User: The target is a lipocalin/cytosolic fatty-acid binding domain-containing protein.

Target sequence: MTCTSYGRHQASDVRVVPYVNLNKYAGTWYEIARYPNHFQKGCVASTALYTLRDDGKIDVLNQCRKNTLEGELLSAKGTAKNVDKKTNAKLKVTFFWPFSGHYWIIDLGERYEYSVVGHPERKYLWILSRTPEMDDDLYNQILVRIKQQGYDVTKLMKTLQAEP

Starting minibinder: QEENDDELVELDSEEEDVYDLAVGFFRDAEDALRKEQGKPLSEKQIRALKKLFRDFMNAYLESRQ

In silico complex, binder last:
């Protein structure tokens, strides 16, 4: 018998947190780890700044340093739209209109101290923190939960961040 | 140009891969231009790059039909 719990976590079964207060979610996030992707190749010290607008959309400023902590500062500006008003946990993020990407908040600390951002097909994954470092025990607890949701944790790359 | 949320384009999985690659490519082009000219890109240059990106993606999407 080779049946595993993976069968429960089909691509359409990705879950989000039951509720996000977007005012509390706003502000600066440090990337702790991510799946590989082409738009962040060479990025270290990656951060995201989310600003909640009066119309309910979110201004997005993503920044990183190229190759080293002393590297060139790279920036990308975009907009996120809340597409699930029951949870506020499903956003669509646009950097090059009219094309958008899925932004699904799948795990969130009770004090908004960390966030895990996934994708409906588990194609992307980010682990975010309010601080540039994350406690190892917390990080490992997060890994257990995202693995239980069907994400391949072996694809995660830890993001180099400046020492606090 | 103002964004219109009702007109966002949905991409399938393969199209998302190409989008991912294209975003990376155009970010590198922006960096190269900035370095060559020694100053931030003008608003006109930024608009031109965004138009080229959109044209590339549209051509790709049409090529799949």
């Amino acid at each position: 018998m080779t049946c595993t719990s993976y069968g429960r976590h089909q691509a359409s079964d990705v879950r989000v947190v039951p509720y996000v207060n977007l005012n509390k979610y706003a502000g600066t996030w440090y990337e702790i780890a991510r799946y590989p992707n082409h738009f962040q190749k060479g990025c270290v010290a990656s951060t995201a700044l989310y600003t909640l607008r009066d119309d309910g959309k979110i201004d997005v400023l993503n920044q990183c340093r190229k190759n080293t902590l002393e590297g060139e500062l790279l920036s990308a500006k975009g907009t996120a739209k809340n597409v699930d008003k029951k949870t506020n946990a499903k956003l669509k993020v646009t950097f090059f209109w009219p094309f958008s990407g899925h932004y699904w908040i799948i795990d969130l600390g009770e004090r908004y101290e960390y966030s895990v951002v996934g994708h409906p097909e588990r194609k992307y994954l980010w682990i975010l923190s309010r601080t540039p470092e994350m406690d190892d025990d917390l990080y490992n607890q997060i890994l257990v939960r995202i693995k239980q949701q069907g994400y391949d944790v072996t694809k995660l790359m830890k993001t180099l961040q400046a020492e606090p | 140009q103002e964004e219109n949320d009702d007109e966002l384009v949905e991409l399938d999985s393969e199209e998302e891969d190409v989008y991912d690659l294209a975003v990376g490519f155009f970010r590198d082009a922006e960096d190269a231009l900035r370095k060559e000219q020694g100053k931030p890109l003008s608003e006109k240059q930024i608009r031109a790059l965004k138009k080229l990106f959109r044209d590339f993606m549209n051509a790709y999407l049409e090529s799949r039909q």

Expert: The structures and binding outcomes here are all predictions, with no measurements behind them.

User: What does N4L do in the binder's first helix?

Expert: Asn4 only grazes target Trp97. The replacement is predicted to be tolerated, with no advantage, so the parent sequence stays. Leucine just brushes target Lys57, and probably neither side chain engages enough to matter.

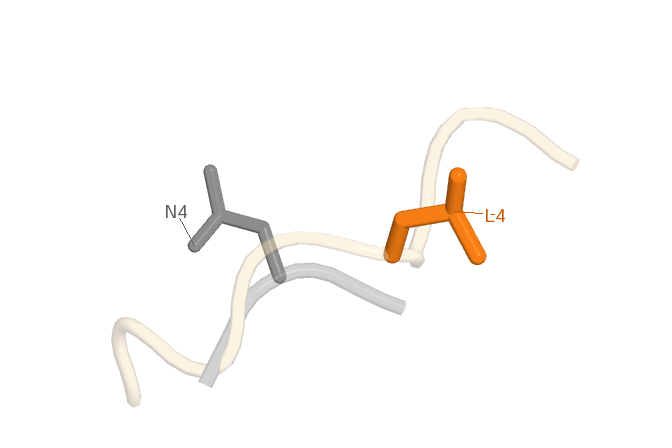
N4L, with the old binder overlaid on the new pose, old side chain gray and new orange; target residues, blue elsewhere, are too distant to draw. Dashes in these pictures mark polar contacts in a single prediction; some don't hold up in repeat predictions, and the text doesn't count them.

User: And R27M, in the second helix?

Expert: Arg27 hydrogen-bonds to the backbone of target Phe39. Computed binding is about the same, and arginine stays. Methionine rests against target Ala76, so a nonpolar contact may offset the lost bond.

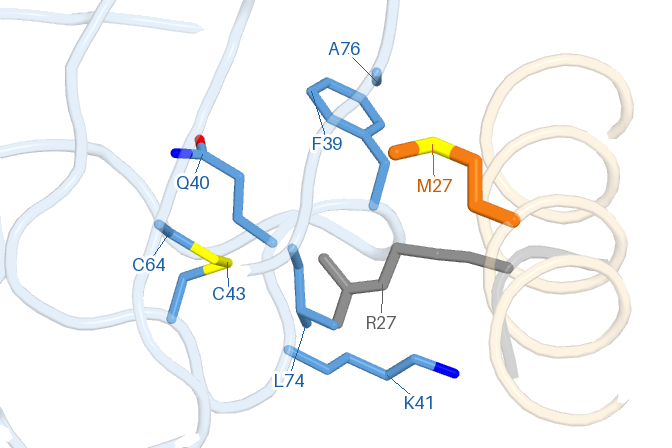
R27M near target Phe39, Leu74 and Ala76.

User: What about reversing a charge with E3R?

Expert: Glu3, in the first helix, hydrogen-bonds to target Thr79 and lies against Trp97. The variant is computed to be neutral and is set aside. Arginine preserves both interactions, which may explain this, although it nears the like charge of target Arg53.

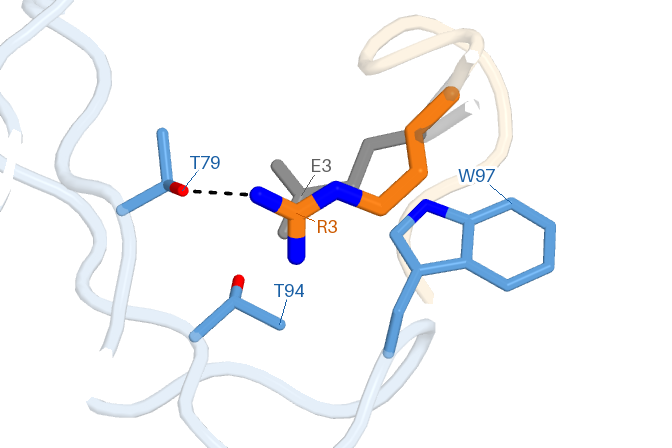
E3R beside target Thr79, Thr94 and Trp97.

User: How does L11W fare?

Expert: Leu11, in the loop after the first helix, lightly touches target Phe99. Tryptophan is expected to hurt and is dropped. It packs against Phe99, but binder contacts with target Lys57, Trp97 and Pro98 are lost, suggesting that its bulk shifts the fit.

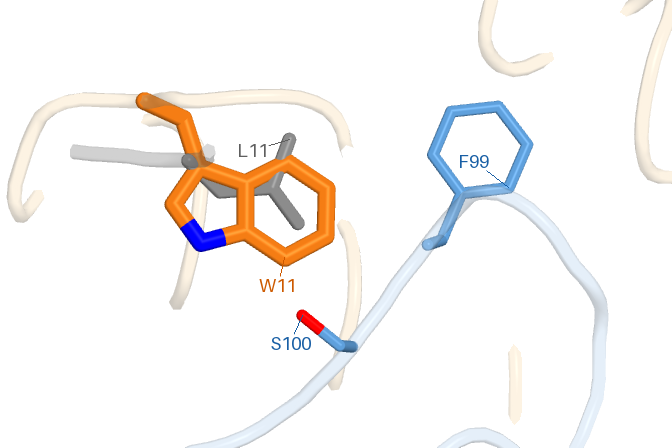
L11W beside target Phe99 and Ser100.

User: What happens with Q1Y?

Expert: Gln1, at the binder's tip, skims target Trp97. Predicted binding hardly moves, and the parent sequence stands. Tyrosine finds no lasting partner, so its ring probably adds little.

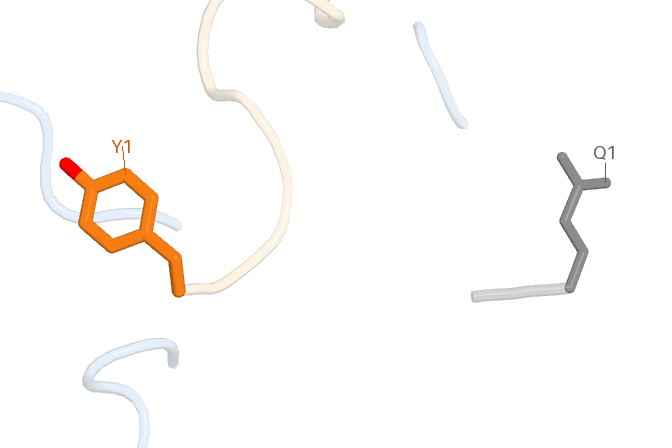
Q1Y, with the old binder overlaid on the new pose and no target residue near enough to draw.

User: And L61I, in the third helix?

Expert: Leu61 makes marginal contact with target Phe99. The replacement is predicted to be tolerated but is not adopted. Isoleucine, similar in size and greasiness, touches the ring just as lightly.

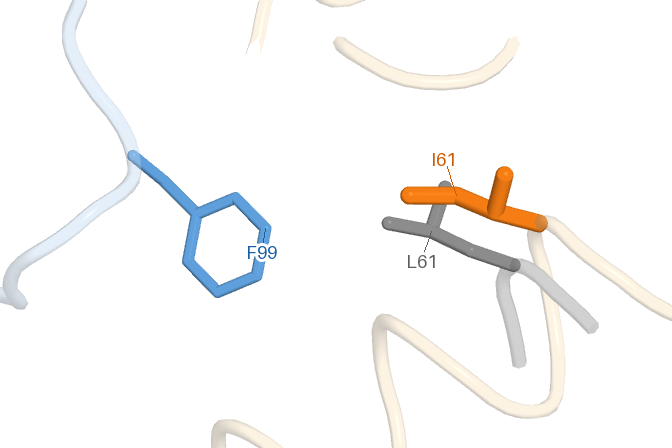
L61I beside target Phe99.

User: What about N58T, a turn away?

Expert: Asn58 also grazes target Phe99. Computed binding holds level, so asparagine remains. Threonine makes no steady contact, suggesting that the original touch contributes little.

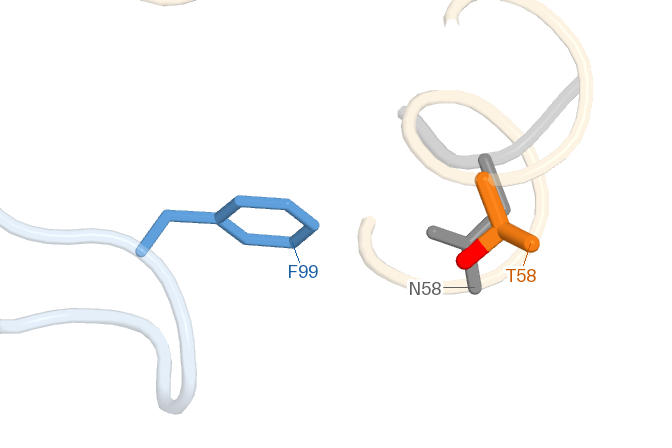
N58T near target Phe99.

User: What does L11A do?

Expert: It trims the loop leucine that brushes target Phe99. Computed binding goes down, and Leu11 stays. Alanine has no steady partner, and binder Phe53 also leaves Phe99. Since tryptophan is unfavorable too, a medium-sized side chain seems to fit best.

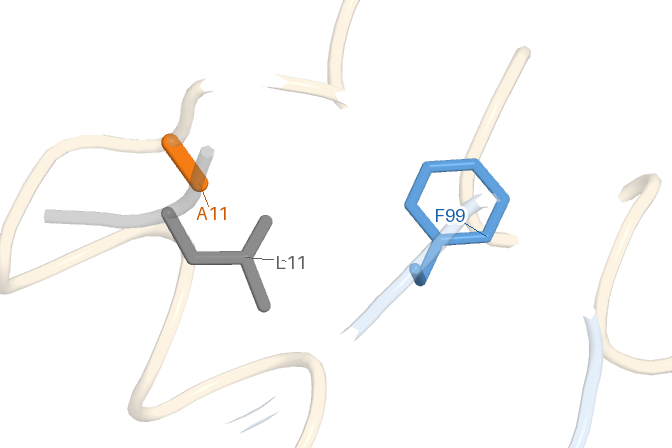
L11A near target Phe99.

User: How about F26Y?

Expert: Phe26, in the second helix, has no consistent target contact. Tyrosine is predicted to be advantageous and enters the parent sequence. It packs against target Phe96, plausibly extending the binder's cover of this aromatic loop. The contacts show no specific role for the hydroxyl.

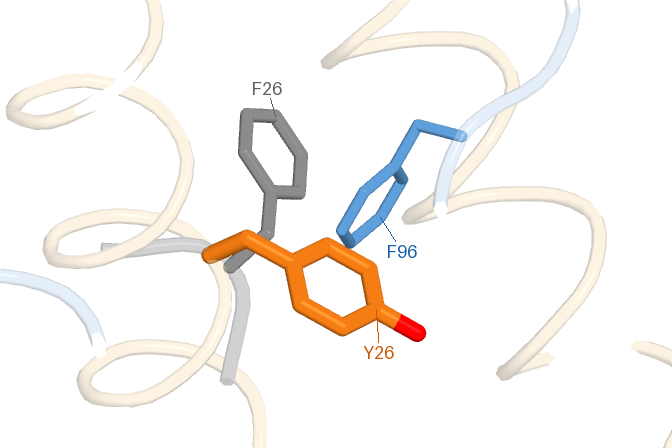
F26Y beside target Phe96.

User: And L8E on that parent sequence?

Expert: Leu8, in the binder's loop, rests on target Pro98. The variant is computed to be neutral and is not kept. Glutamate forms a salt bridge with target Lys81, perhaps an even trade for the packing.

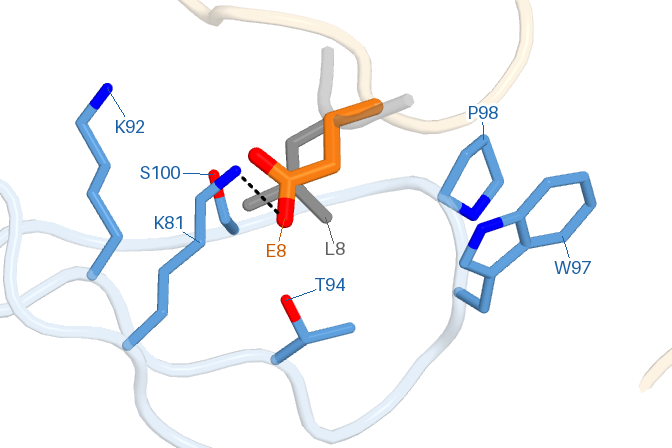
L8E among target Lys81, Lys92, Trp97 and Pro98.

User: What comes of D20L?

Expert: Asp20, in the second helix, lies against target His38 and Phe39 and hydrogen-bonds to their backbones. Computed binding goes up, and Leu20 joins Tyr26 in the parent sequence. Leucine packs against target Phe39 and Tyr124. These rings probably suit a nonpolar neighbor better than a charge that must shed water. Binder Glu16 also gains a bond to the backbone of target His102, though Tyr26 loses its packing.

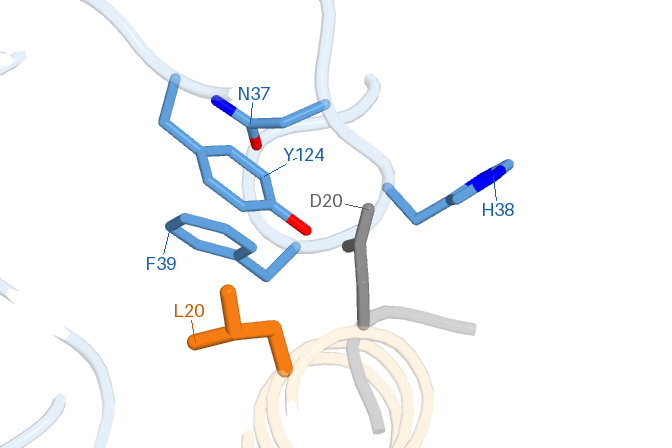
D20L among target His38, Phe39 and Tyr124.

User: What if L8E, R27F and R34K come together?

Expert: Leu8 now touches target Lys92 and Pro98. Arg27 bonds to the target backbone at Phe39 and Lys41, while Arg34, further along the helix, pairs with target Glu72 and bonds to the Leu73 backbone. The combination is computed to be unfavorable and is discarded.

Glu8 pairs with target Lys81, Phe27 meets target Ala76 and Phe96, and Lys34 keeps the salt bridge. Losing the arginines' backbone bonds may be the cost, but no single replacement can be blamed.

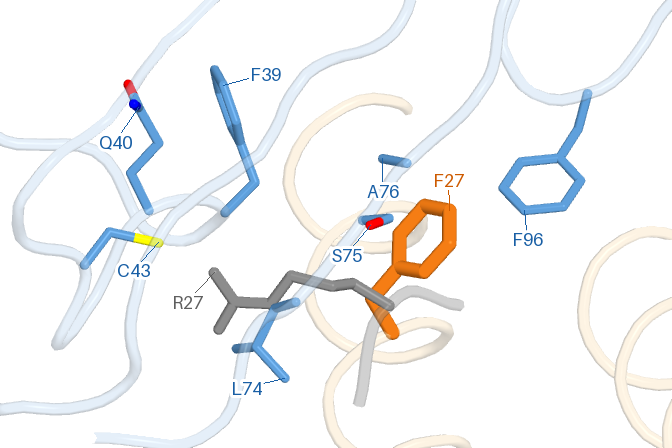
R27F near target Phe39, Leu74, Ala76 and Phe96.

User: What does E16Y do?

Expert: Glu16, early in the second helix, sits against target Gly101 and His102, hydrogen-bonding to His119 and to both the backbone and side chain of His102. This variant is expected to be a much weaker binder, so glutamate stays. Tyrosine packs against target Ser100, Gly101 and Tyr124 but makes none of those bonds. Packing apparently cannot replace that polar network.

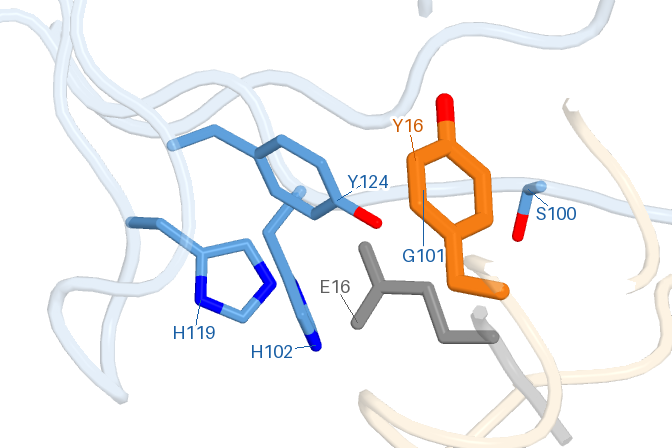
E16Y among target Gly101, His102, His119 and Tyr124.

User: And D28Q?

Expert: Asp28, in the same helix, has no stable target partner. Predicted binding is essentially unchanged, and the parent sequence stands. Glutamine finds no partner either, which likely explains it.

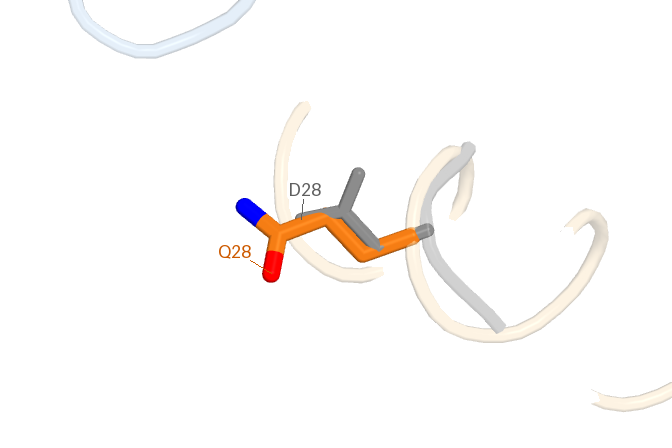
D28Q, with no target residue close enough to draw.

User: How about E16Q, D17E and R54F together?

Expert: Glu16 bonds to the two target histidines, and Asp17 pairs with target Lys123 and bonds to Tyr124. Arg54, in the third helix, touches target Pro98 and bonds to the Trp97 backbone. The set is predicted to be damaging and is left behind.

Gln16 keeps a hydrogen bond only to target His119, Glu17 keeps the salt bridge but loses the Tyr124 bond, and Phe54 meets target Phe96 and Phe99. Lost hydrogen bonds may outweigh the aromatic gains, though the individual effects are unresolved.

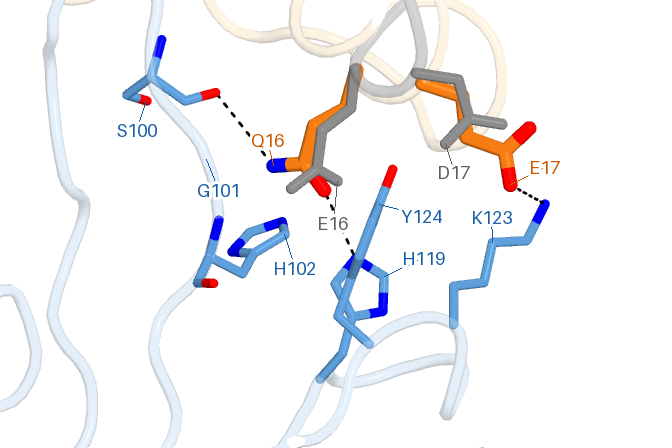
E16Q and D17E near target His102, His119, Lys123 and Tyr124.

User: What happens with E7G?

Expert: Glu7, in the first helix, skims target Lys81, Trp97 and Pro98. Glycine is predicted to be tolerated, without displacing the parent sequence. It still brushes the latter two, so the side chain seems dispensable.

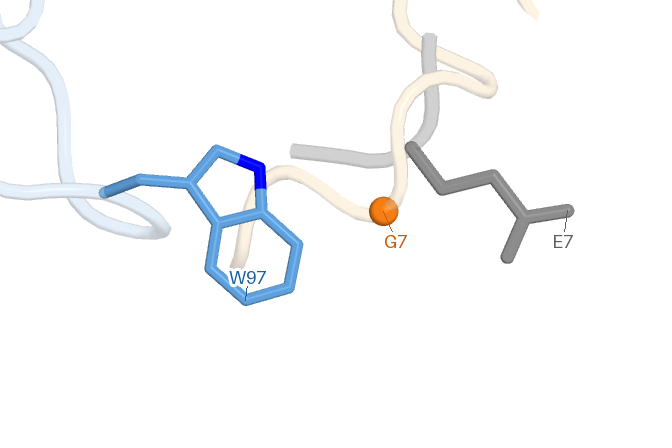
E7G near target Trp97.

User: And E7G combined with R27M and E30K?

Expert: Glu7 has those light contacts, Arg27 touches target Leu74 and bonds to the Phe39 and Lys41 backbones, and Glu30, in the second helix, grazes target Ser75. Together the replacements are expected to help, and all three enter the parent sequence.

Gly7 remains peripheral, Met27 packs against target Ala76 and Phe95, and Lys30 bonds to the backbone of target Ser75. E7G and R27M each look neutral alone, the latter on an earlier parent sequence. That suggests Lys30 or a joint effect, but no variant isolates E30K.

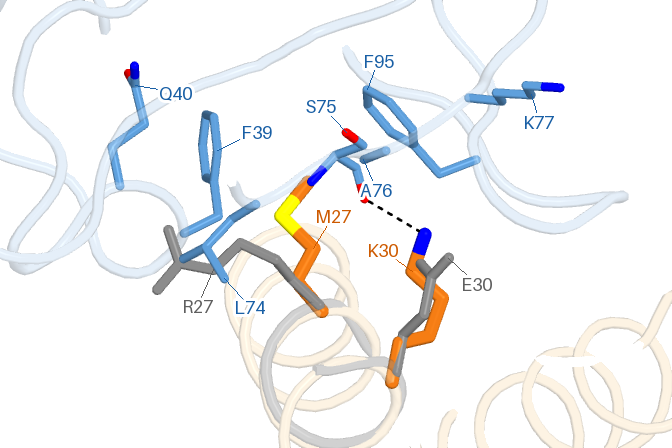
R27M and E30K near target Phe39, Ser75, Ala76 and Phe95.

User: What does D31A do?

Expert: Asp31, in the second helix, pairs with target Lys66 but sits near negatively charged Glu72. Computed binding stays about level, and aspartate is retained. Alanine lightly touches target Glu72, Leu73 and Leu74. Removing an attraction and a repulsion together may cancel out.

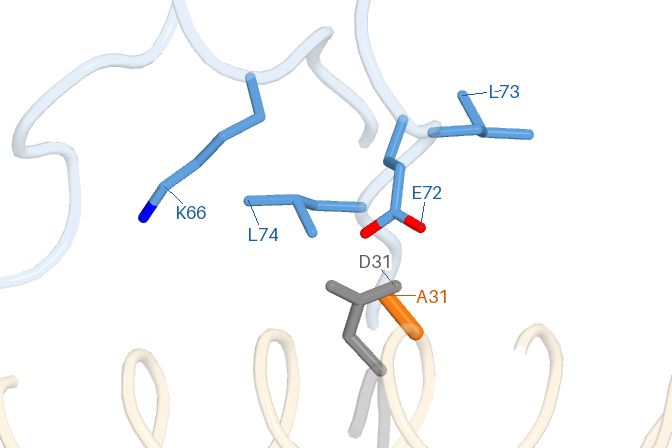
D31A near target Lys66, Glu72, Leu73 and Leu74.

User: Which design is best overall?

Expert: The one carrying E7G, D20L, F26Y, R27M and E30K. It is expected to be a much stronger binder than the start, and its interface is predicted with confidence.

Final sequence: QEENDDGLVELDSEEEDVYLLAVGFYMDAKDALRKEQGKPLSEKQIRALKKLFRDFMNAYLESRQ

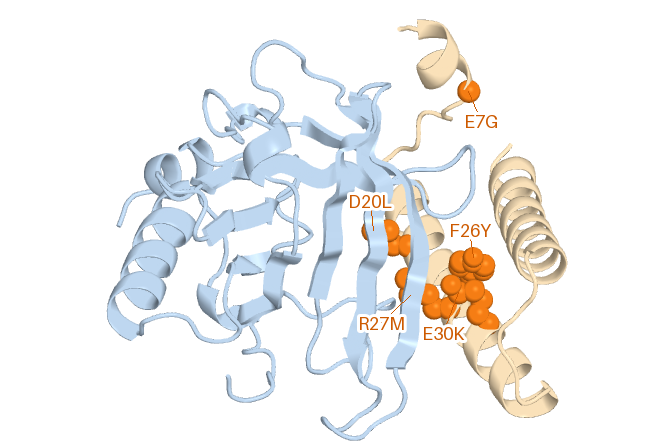
The whole final complex, with the target pale blue, the binder pale orange and side chains that differ from the start as orange spheres.

User: What does this target want from a binder?

Expert: The predictions favor nonpolar cover for the target loop from Phe95 to Phe99, supplied by binder Val9, Tyr19, Val23, Tyr26, Phe53 and Met57. Single replacements support tyrosine at binder position 26, a medium-sized leucine at 11, and leucine at 20 against target Phe39 and Tyr124. Met27 and Lys30, near target Ala76 and Ser75, are supported only as a set with Gly7.

They also favor a polar anchor: binder Glu16 bonded to target His102 and His119, probably aided by binder Asp17 at target Lys123 and Tyr124.

They argue against tyrosine at binder position 16, very large or small residues at 11 and, less certainly, trading backbone-bonding arginines for phenylalanine. Single replacements at the binder's fringe, at 1, 4, 7, 28, 58 and 61, offer little predicted gain.